Reading a designed binder for MraZ, one substitution at a time

The target is the transcriptional regulator MraZ from Gammaproteobacteria, and the binder is a 92-residue minibinder.

MraZ sequence: MFRGISKLSLDAKGRFAVPTRYREGLAAQCEGNLILTVSADAPCLAIYPLPVWLEIERQLDALPGTHRKATRIKRLLIGHATELTLDASGRLLVPPELRDYAGLDKGAVLVGQGKKFELWDESAWDAAMYGEEDDGDEGEGPEALEQIAL

Starting binder: SDKRFEKIRDKYFKEMGDDGIEILKKGLNGEKATKTFIDDDGDEVEVEVFPDEDDPEEKSSTFIFENEKKNEAYHFSMPQDEIKKQLDKLLQ

Structure prediction before any mutation:
Amino acid sequence: MFRGISKLSLDAKGRFAVPTRYREGLAAQCEGNLILTVSADAPCLAIYPLPVWLEIERQLDALPGTHRKATRIKRLLIGHATELTLDASGRLLVPPELRDYAGLDKGAVLVGQGKKFELWDESAWDAAMYGEEDDGDEGEGPEALEQIAL
Amino acid sequence: SDKRFEKIRDKYFKEMGDDGIEILKKGLNGEKATKTFIDDDGDEVEVEVFPDEDDPEEKSSTFIFENEKKNEAYHFSMPQDEIKKQLDKLLQ
């Protein structure tokens, strides 16, 4: 269960250091093997431990091939999926195409999201969290969200 | 911007004092080292240096500064000439 928000920087090649507090869990859960892809609903990247991703991928692959939403989501998530491995120094490399997709330059934010992480450009994160009030996403949340006592 | 991160880097090396000179020399020599220091806010910061084995022809060293209390991990890849510049600043 990954929690917390971390401020990071990328080097010129697109590498960043995974915070030390997460490394034990990643070693135990996936031996440092991860999948990097895009987020379907935010201008950020998503990072999954490989076993978590394989289950998501299995579910996506089982969707009807004629369903337009299913085809779009598969193209987006699986099409952008890249295998990553923590190096000996605990770093991950973000490919240029995915850096461009998320607008990543030097400042980044890593967000623990339960079974996965999100990787945001710092400015995009600040805009998403501290921009003007977002009344456009009012009303219809998922039913599962309504069951959670926040 | 690049200037904000350069300021963060320069601040950390200055706060380390003599340990900053030592770890920069390790980076210049392509050696690994880890040190811990207390920053100006009173937080414990760990710095790790190691050569960039992915690109040995570039002869860069990586410096990672991690502050667990603030959930910050800043990564700086520094070529030899940049390490020398930082050393020169500290030795003045």
């Amino acid at each position: 269960m990954f929690r917390g928000i971390s401020k990071l920087s990328l080097d010129a090649k697109g590498r960043f250091a995974v915070p030390t507090r997460y490394r034990e869990g990643l070693a135990a859960q996936c031996e440092g093997n991860l999948i990097l892809t895009v987020s379907a609903d935010a201008p950020c990247l998503a990072i999954y431990p490989l076993p978590v991703w394989l289950e998501i991928e299995r579910q996506l692959d089982a969707l009807p091939g004629t369903h337009r939403k299913a085809t779009r989501i598969k193209r987006l998530l699986i099409g952008h999926a890249t295998e990553l491995t923590l190096d000996a120094s605990g770093r991950l490399l973000v490919p240029p195409e995915l850096r461009d997709y998320a607008g990543l330059d030097k400042g980044a934010v890593l967000v623990g999201q339960g079974k996965k992480f999100e990787l945001w450009d710092e400015s995009a994160w600040d805009a998403a969290m501290y921009g003007e009030e977002d009344d456009g996403d009012e009303g219809e949340g998922p039913e599962a969200l309504e069951q959670i006592a926040l | 911007s690049d200037k904000r991160f350069e300021k963060i880097r320069d601040k950390y090396f200055k706060e380390m004092g003599d340990d900053g000179i030592e770890i920069l020399k390790k980076g210049l020599n392509g050696e690994k080292a880890t040190k811990t220091f207390i920053d100006d806010d009173g937080d414990e910061v760990e710095v790790e240096v190691f050569p960039d084995e992915d690109d040995p022809e570039e002869k860069s060293s990586t410096f990672i500064f991690e502050n667990e209390k603030k959930n910050e991990a800043y990564h700086f890849s520094m070529p030899q000439d940049e390490i020398k510049k930082q050393l020169d600043k500290l030795l003045q």

The structures here are computed models, and whether each change helps or hurts binding is likewise a computed prediction that no experiment has confirmed.

Evaluate Y74H, made on the starting design, our first reference: better binder, worse binder, or equivalent?

Prediction: Worse binder. Y74 sits on strand 4 of the binder, where its ring lies against K7 and L8 of the target. In the mutant, H74 gives up both and makes only slight contact with S9. Nearby, the side chain of the binder's H75 also loses its H-bond to the backbone of R15. Histidine is smaller and more polar than tyrosine, which probably suits the surface around L8 less well. The reference stays as it was.

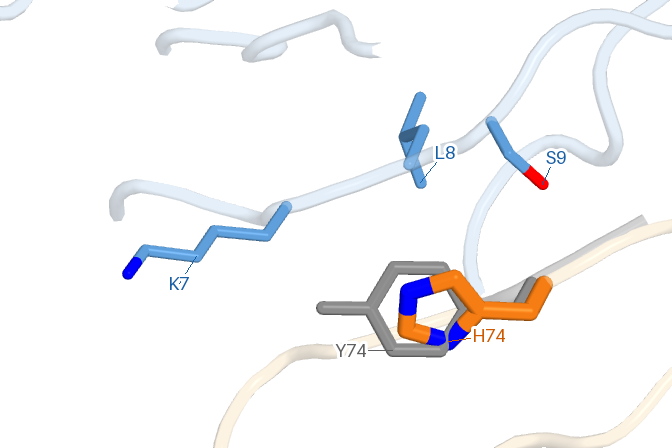
Close-up of Y74H with target residues K7, L8 and S9; the old side chain is gray, the new one orange and the target's residues blue. The close-ups each come from a single predicted structure, whose polar contacts are dashed; the discussion ignores those that don't recur across predictions.

What does D54S do to the binder's affinity for MraZ?

Prediction: Nothing meaningful; affinity holds steady. D54 is in a binder loop, where it forms a salt bridge with R15 of the target but also sits close to D87, a like charge. S54 has no charge, so both the attraction and the repulsion go, and it rests against K13 instead. Those two losses may roughly cancel. The substitution is not carried forward.

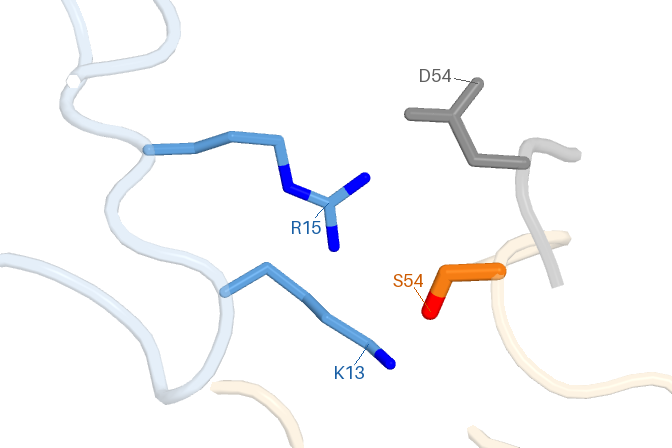
Close-up of D54S, with the old binder laid onto the new pose, showing target residues K13 and R15.

Is the E66Y variant an improvement over the reference for binding MraZ?

Prediction: No, it's a step backward. E66, on strand 3 of the binder, makes H-bonds to both the side chain and the backbone of T20. Y66 still lies against T20 but no longer H-bonds to it, reaching R23 with a new H-bond instead. The likely reason for the loss is that the new contacts don't make up for the ones to T20. E66 stays in the reference.

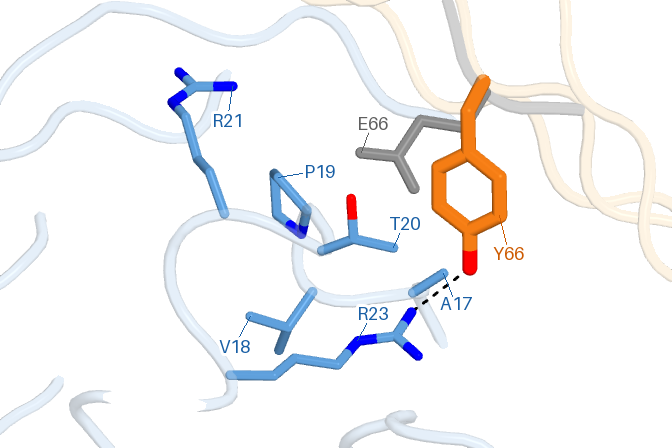
Close-up of E66Y with target residues A17, V18, P19, T20, R21 and R23.

Evaluate A73P: better binder, worse binder, or equivalent?

Prediction: Worse binder, and by a large margin. A73 is in the middle of strand 4, paired backbone to backbone with K7 of the target. With P73 the model gives no placement that can be trusted, so there are no new contacts to interpret. Proline fits poorly into paired strands, which probably explains much of the damage. The reference keeps A73.

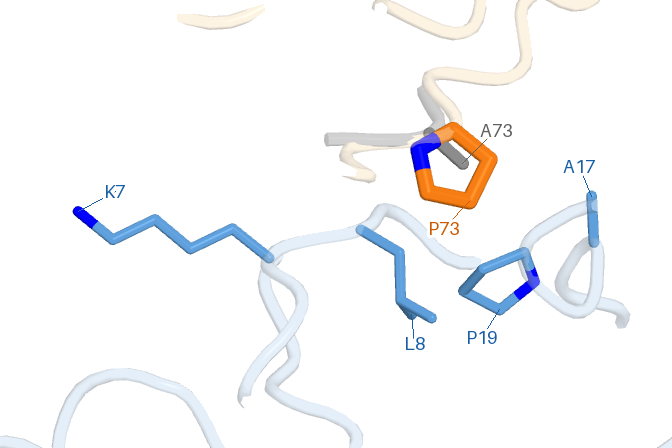
Close-up of A73P with target residues K7, L8, A17 and P19.

What does Y74F do to the binder's affinity for MraZ?

Prediction: Very little; affinity stays about the same. This is the strand 4 position from the first mutant, but phenylalanine differs from tyrosine only in lacking the hydroxyl. F74 keeps the contacts with K7 and L8. The hydroxyl therefore seems dispensable, and what matters here is more likely the large, mostly nonpolar ring. The reference keeps Y74.

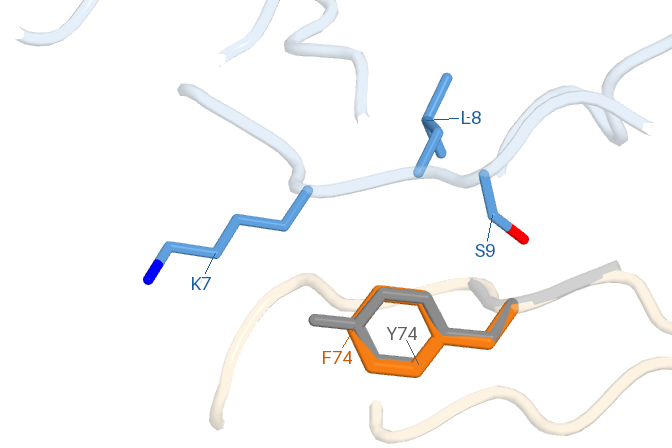
Close-up of Y74F with target residues K7, L8 and S9.

Is the F5Q variant an improvement over the reference?

Prediction: No, it's a step backward. F5 is on helix 1 of the binder, and its ring covers S9, K106 and G107 of the target. Q5 holds on to K106 alone. D54 gains a contact with K13 and I64 one with R91, but these don't rescue the mutant. A polar side chain probably gains less from being buried here than a greasy ring does. F5 remains.

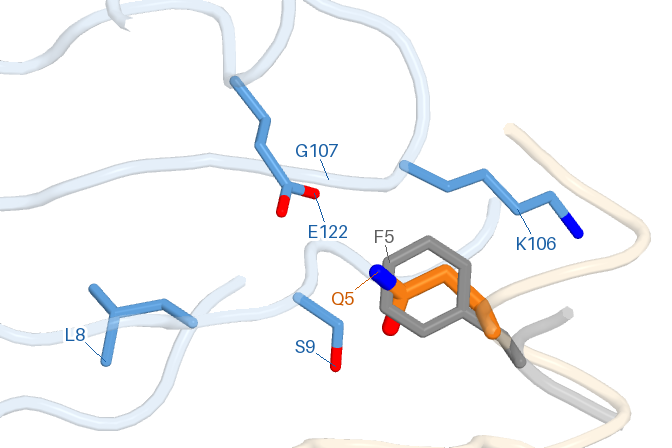
Close-up of F5Q with target residues L8, S9, K106, G107 and E122.

Evaluate E66W: better binder, worse binder, or equivalent?

Prediction: Worse binder, again by a large margin. On strand 3, W66 loses both of the glutamate's H-bonds to T20 and lies against A17, V18 and R23 instead. Elsewhere, D52 drops its salt bridge with R15 and Y74 loses touch with L8, while D54 picks up a salt bridge with K13. Tryptophan's bulk may be disturbing its neighbors as well as costing the H-bonds. The reference is unchanged.

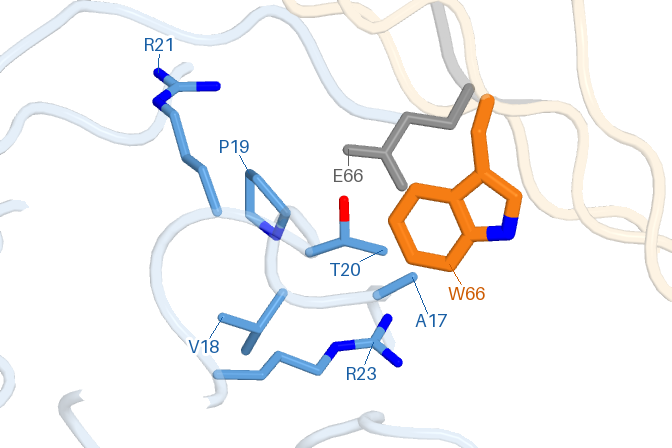
Close-up of E66W with target residues A17, V18, P19, T20, R21 and R23.

What does H75W do to the binder's affinity for MraZ?

Prediction: Lowers it, by a lot. H75 is on strand 4. Its backbone H-bonds to S9, and its side chain H-bonds to R91 and to the backbone of R15 while resting against D11, R15 and R91. W75 keeps most of this and even adds contact with S9 and L10, though its H-bond to R91 is gone. D52 also loses its salt bridge with R15, and T62 its H-bond to R91. The contacts at position 75 alone don't account for so large a drop; tryptophan's size may be the problem. H75 stays for now.

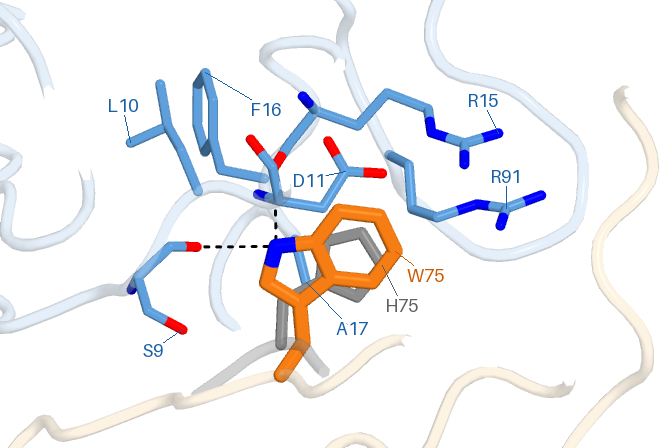
Close-up of H75W with target residues S9, L10, D11, R15, F16, A17 and R91.

Is the E66K variant an improvement over the reference?

Prediction: No, it falls behind. Lysine reverses the charge at this strand 3 position. K66 still H-bonds to the side chain of T20, but not to its backbone, and it now sits near R23, another positive charge. D52 loses its salt bridge with R15 too. Repulsion from R23 is a plausible part of the cost. E66 is kept.

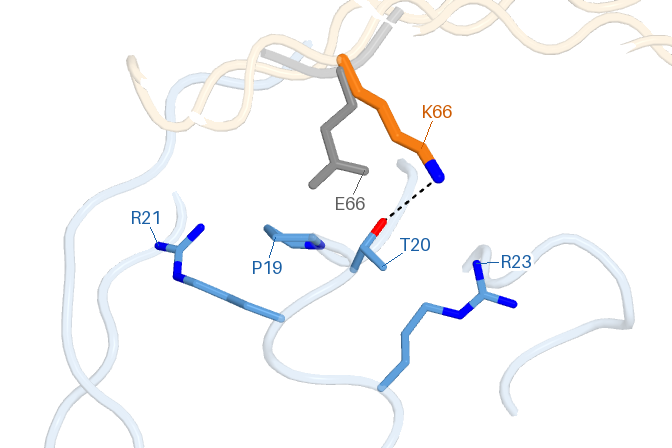
Close-up of E66K with target residues P19, T20, R21 and R23.

Evaluate F5H: better binder, worse binder, or equivalent?

Prediction: Worse binder. Like Q5, H5 on helix 1 keeps its contact with K106 but loses S9 and G107. I64 gains contact with R91, while D52 loses its salt bridge with R15. Histidine has a ring, so being aromatic is evidently not enough; its smaller size and greater polarity are the likelier drawbacks. The reference retains F5.

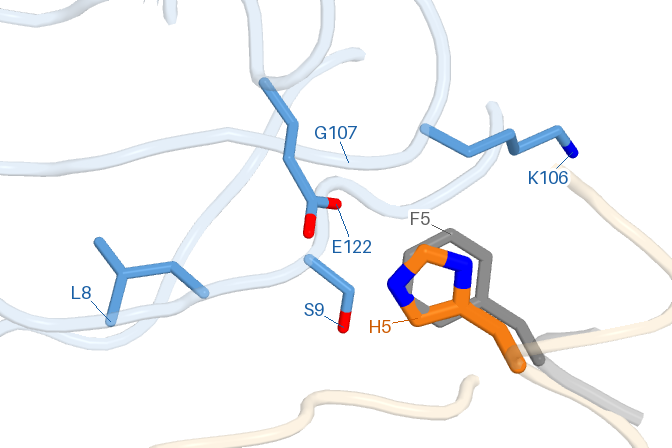
Close-up of F5H with target residues L8, S9, K106, G107 and E122.

What does E66R do to the binder's affinity for MraZ?

Prediction: Lowers it. R66 makes only glancing contact with A17, V18, T20 and S89, and no H-bond. The binder's E68 steps in with H-bonds to the side chain and backbone of T20, yet the mutant still comes out behind. D52's salt bridge with R15 and T62's H-bond to R91 are lost as well, so the cost may not all arise at position 66. The glutamate stays.

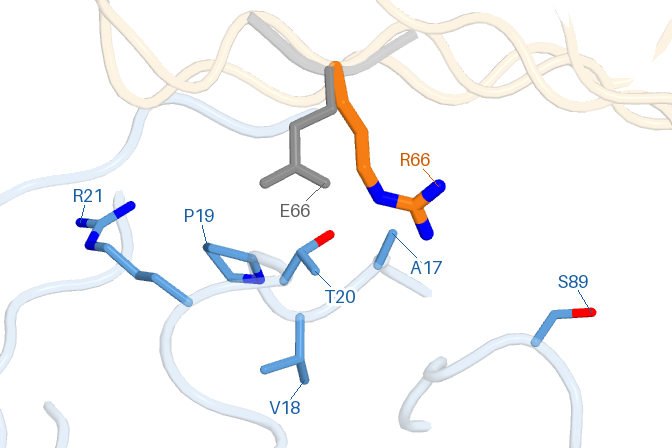
Close-up of E66R with target residues A17, V18, P19, T20, R21 and S89.

Is the F50A variant an improvement over the reference?

Prediction: Yes, an improvement. F50 is on strand 2 of the binder, with its ring against S89 and R91 of the target. A50 is far smaller and keeps only a light touch on S89. Contact is lost and none is gained, so the contacts don't explain the gain. A50 is carried forward into a new reference.

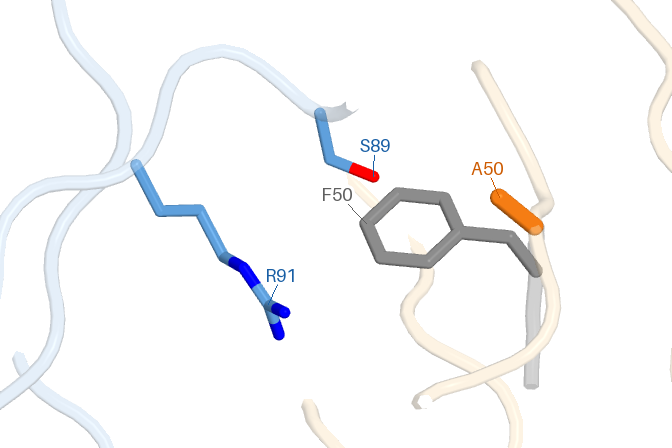
Close-up of F50A with target residues S89 and R91.

Evaluate A73V, now on the reference with A50: better binder, worse binder, or equivalent?

Prediction: Better binder. V73 keeps the strand 4 backbone pairing with K7 and adds pairing with S9. Its larger side chain also reaches L8, A17 and P19 of the target, while neighboring Y74 gives up its contact with S9. The gain probably comes from covering this nonpolar patch with a nonpolar side chain. V73 joins A50 in the reference.

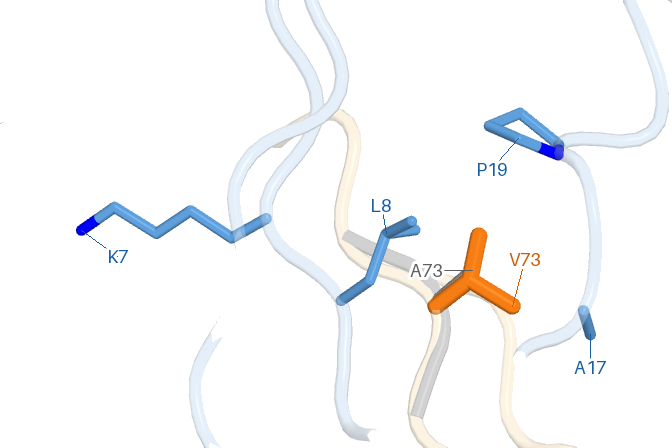
Close-up of A73V with target residues K7, L8, A17 and P19.

What does S77N do to the binder's affinity for MraZ?

Prediction: Nothing meaningful; affinity holds steady. S77 lies further along strand 4, with only marginal contact with D11 and R15. N77 is a little larger but just as uncharged, and it meets the same two residues just as lightly. With so little changed at the interface, a flat result is unsurprising. The reference keeps S77.

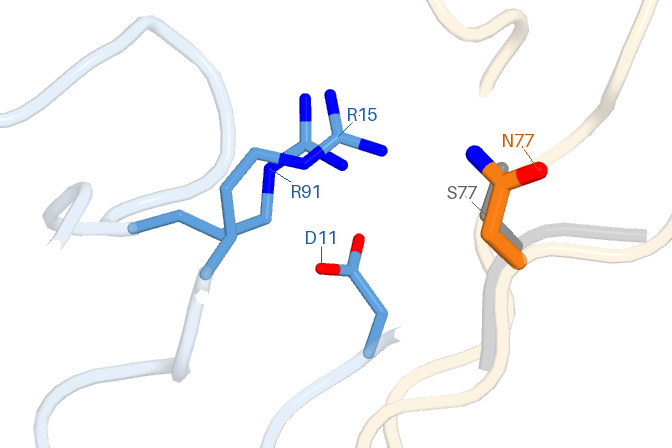
Close-up of S77N with target residues D11, R15 and R91.

Is the H75L variant an improvement over the reference?

Prediction: Yes, an improvement. L75 gives up the histidine side chain's H-bonds to R91 and to the backbone of R15. Its backbone H-bond to S9 survives, as do the contacts with D11, R15 and R91, and F16 is added. Around it, E48 gains an H-bond to S89, I64 reaches R91, and D52 trades a salt bridge with R91 for one with K13. A nonpolar side chain next to F16 may be what helps, though these wider shifts could contribute. L75 joins the reference.

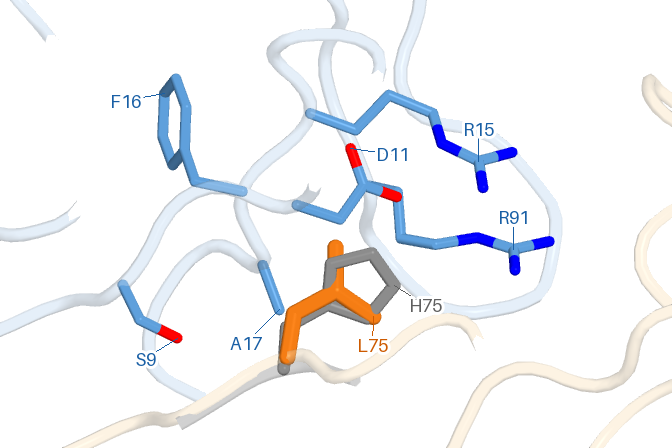
Close-up of H75L with target residues S9, D11, R15, F16, A17 and R91.

Evaluate E68D: better binder, worse binder, or equivalent?

Prediction: Equivalent. E68 is in a binder loop, just grazing T20 and R21. D68 has the same charge on a shorter side chain and touches only R21, lightly. Neither residue is doing much here, which fits the flat result. E68 stays.

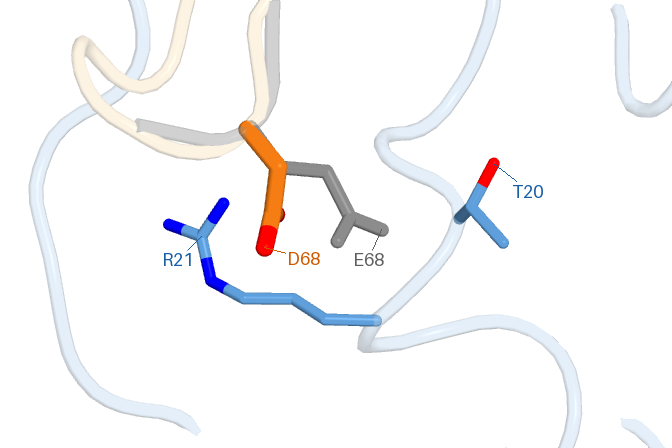
Close-up of E68D with target residues T20 and R21.

The best design is therefore the starting binder with F50A, A73V and H75L, and it is predicted to bind far better than the start.

Best binder: SDKRFEKIRDKYFKEMGDDGIEILKKGLNGEKATKTFIDDDGDEVEVEVAPDEDDPEEKSSTFIFENEKKNEVYLFSMPQDEIKKQLDKLLQ

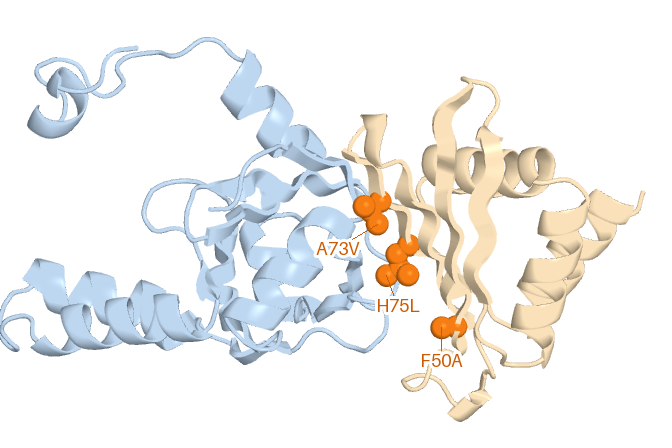
The whole final complex, with the target in pale blue, the binder in pale orange and the side chains that differ from the start as orange spheres.

What does MraZ want from a binder, as far as these predictions go? Strand 4 carries much of the interface. Position 73 favors a strand-friendly, nonpolar side chain such as valine, which reaches L8, A17 and P19; proline should be avoided. Position 74 favors a large, mostly nonpolar ring, with or without the hydroxyl, over histidine. Position 75 favors leucine over histidine, and tryptophan looks harmful.

On strand 3, position 66 favors glutamate, H-bonded to T20; aromatic and positively charged replacements all fare worse. On helix 1, position 5 favors phenylalanine over smaller, more polar side chains. On strand 2, alanine is preferred to phenylalanine at position 50, for reasons the contacts leave open.

The target's positive residues also meet acids on the binder: D52 and D55 at K13, and D52 and D54 at R15. D54 can apparently be replaced by serine at little cost, and the other two were never varied, so their importance is untested. The same goes for R4, which pairs with E122, and N71, which H-bonds to R21. Small changes at the lightly touching positions 68 and 77 seem to matter little.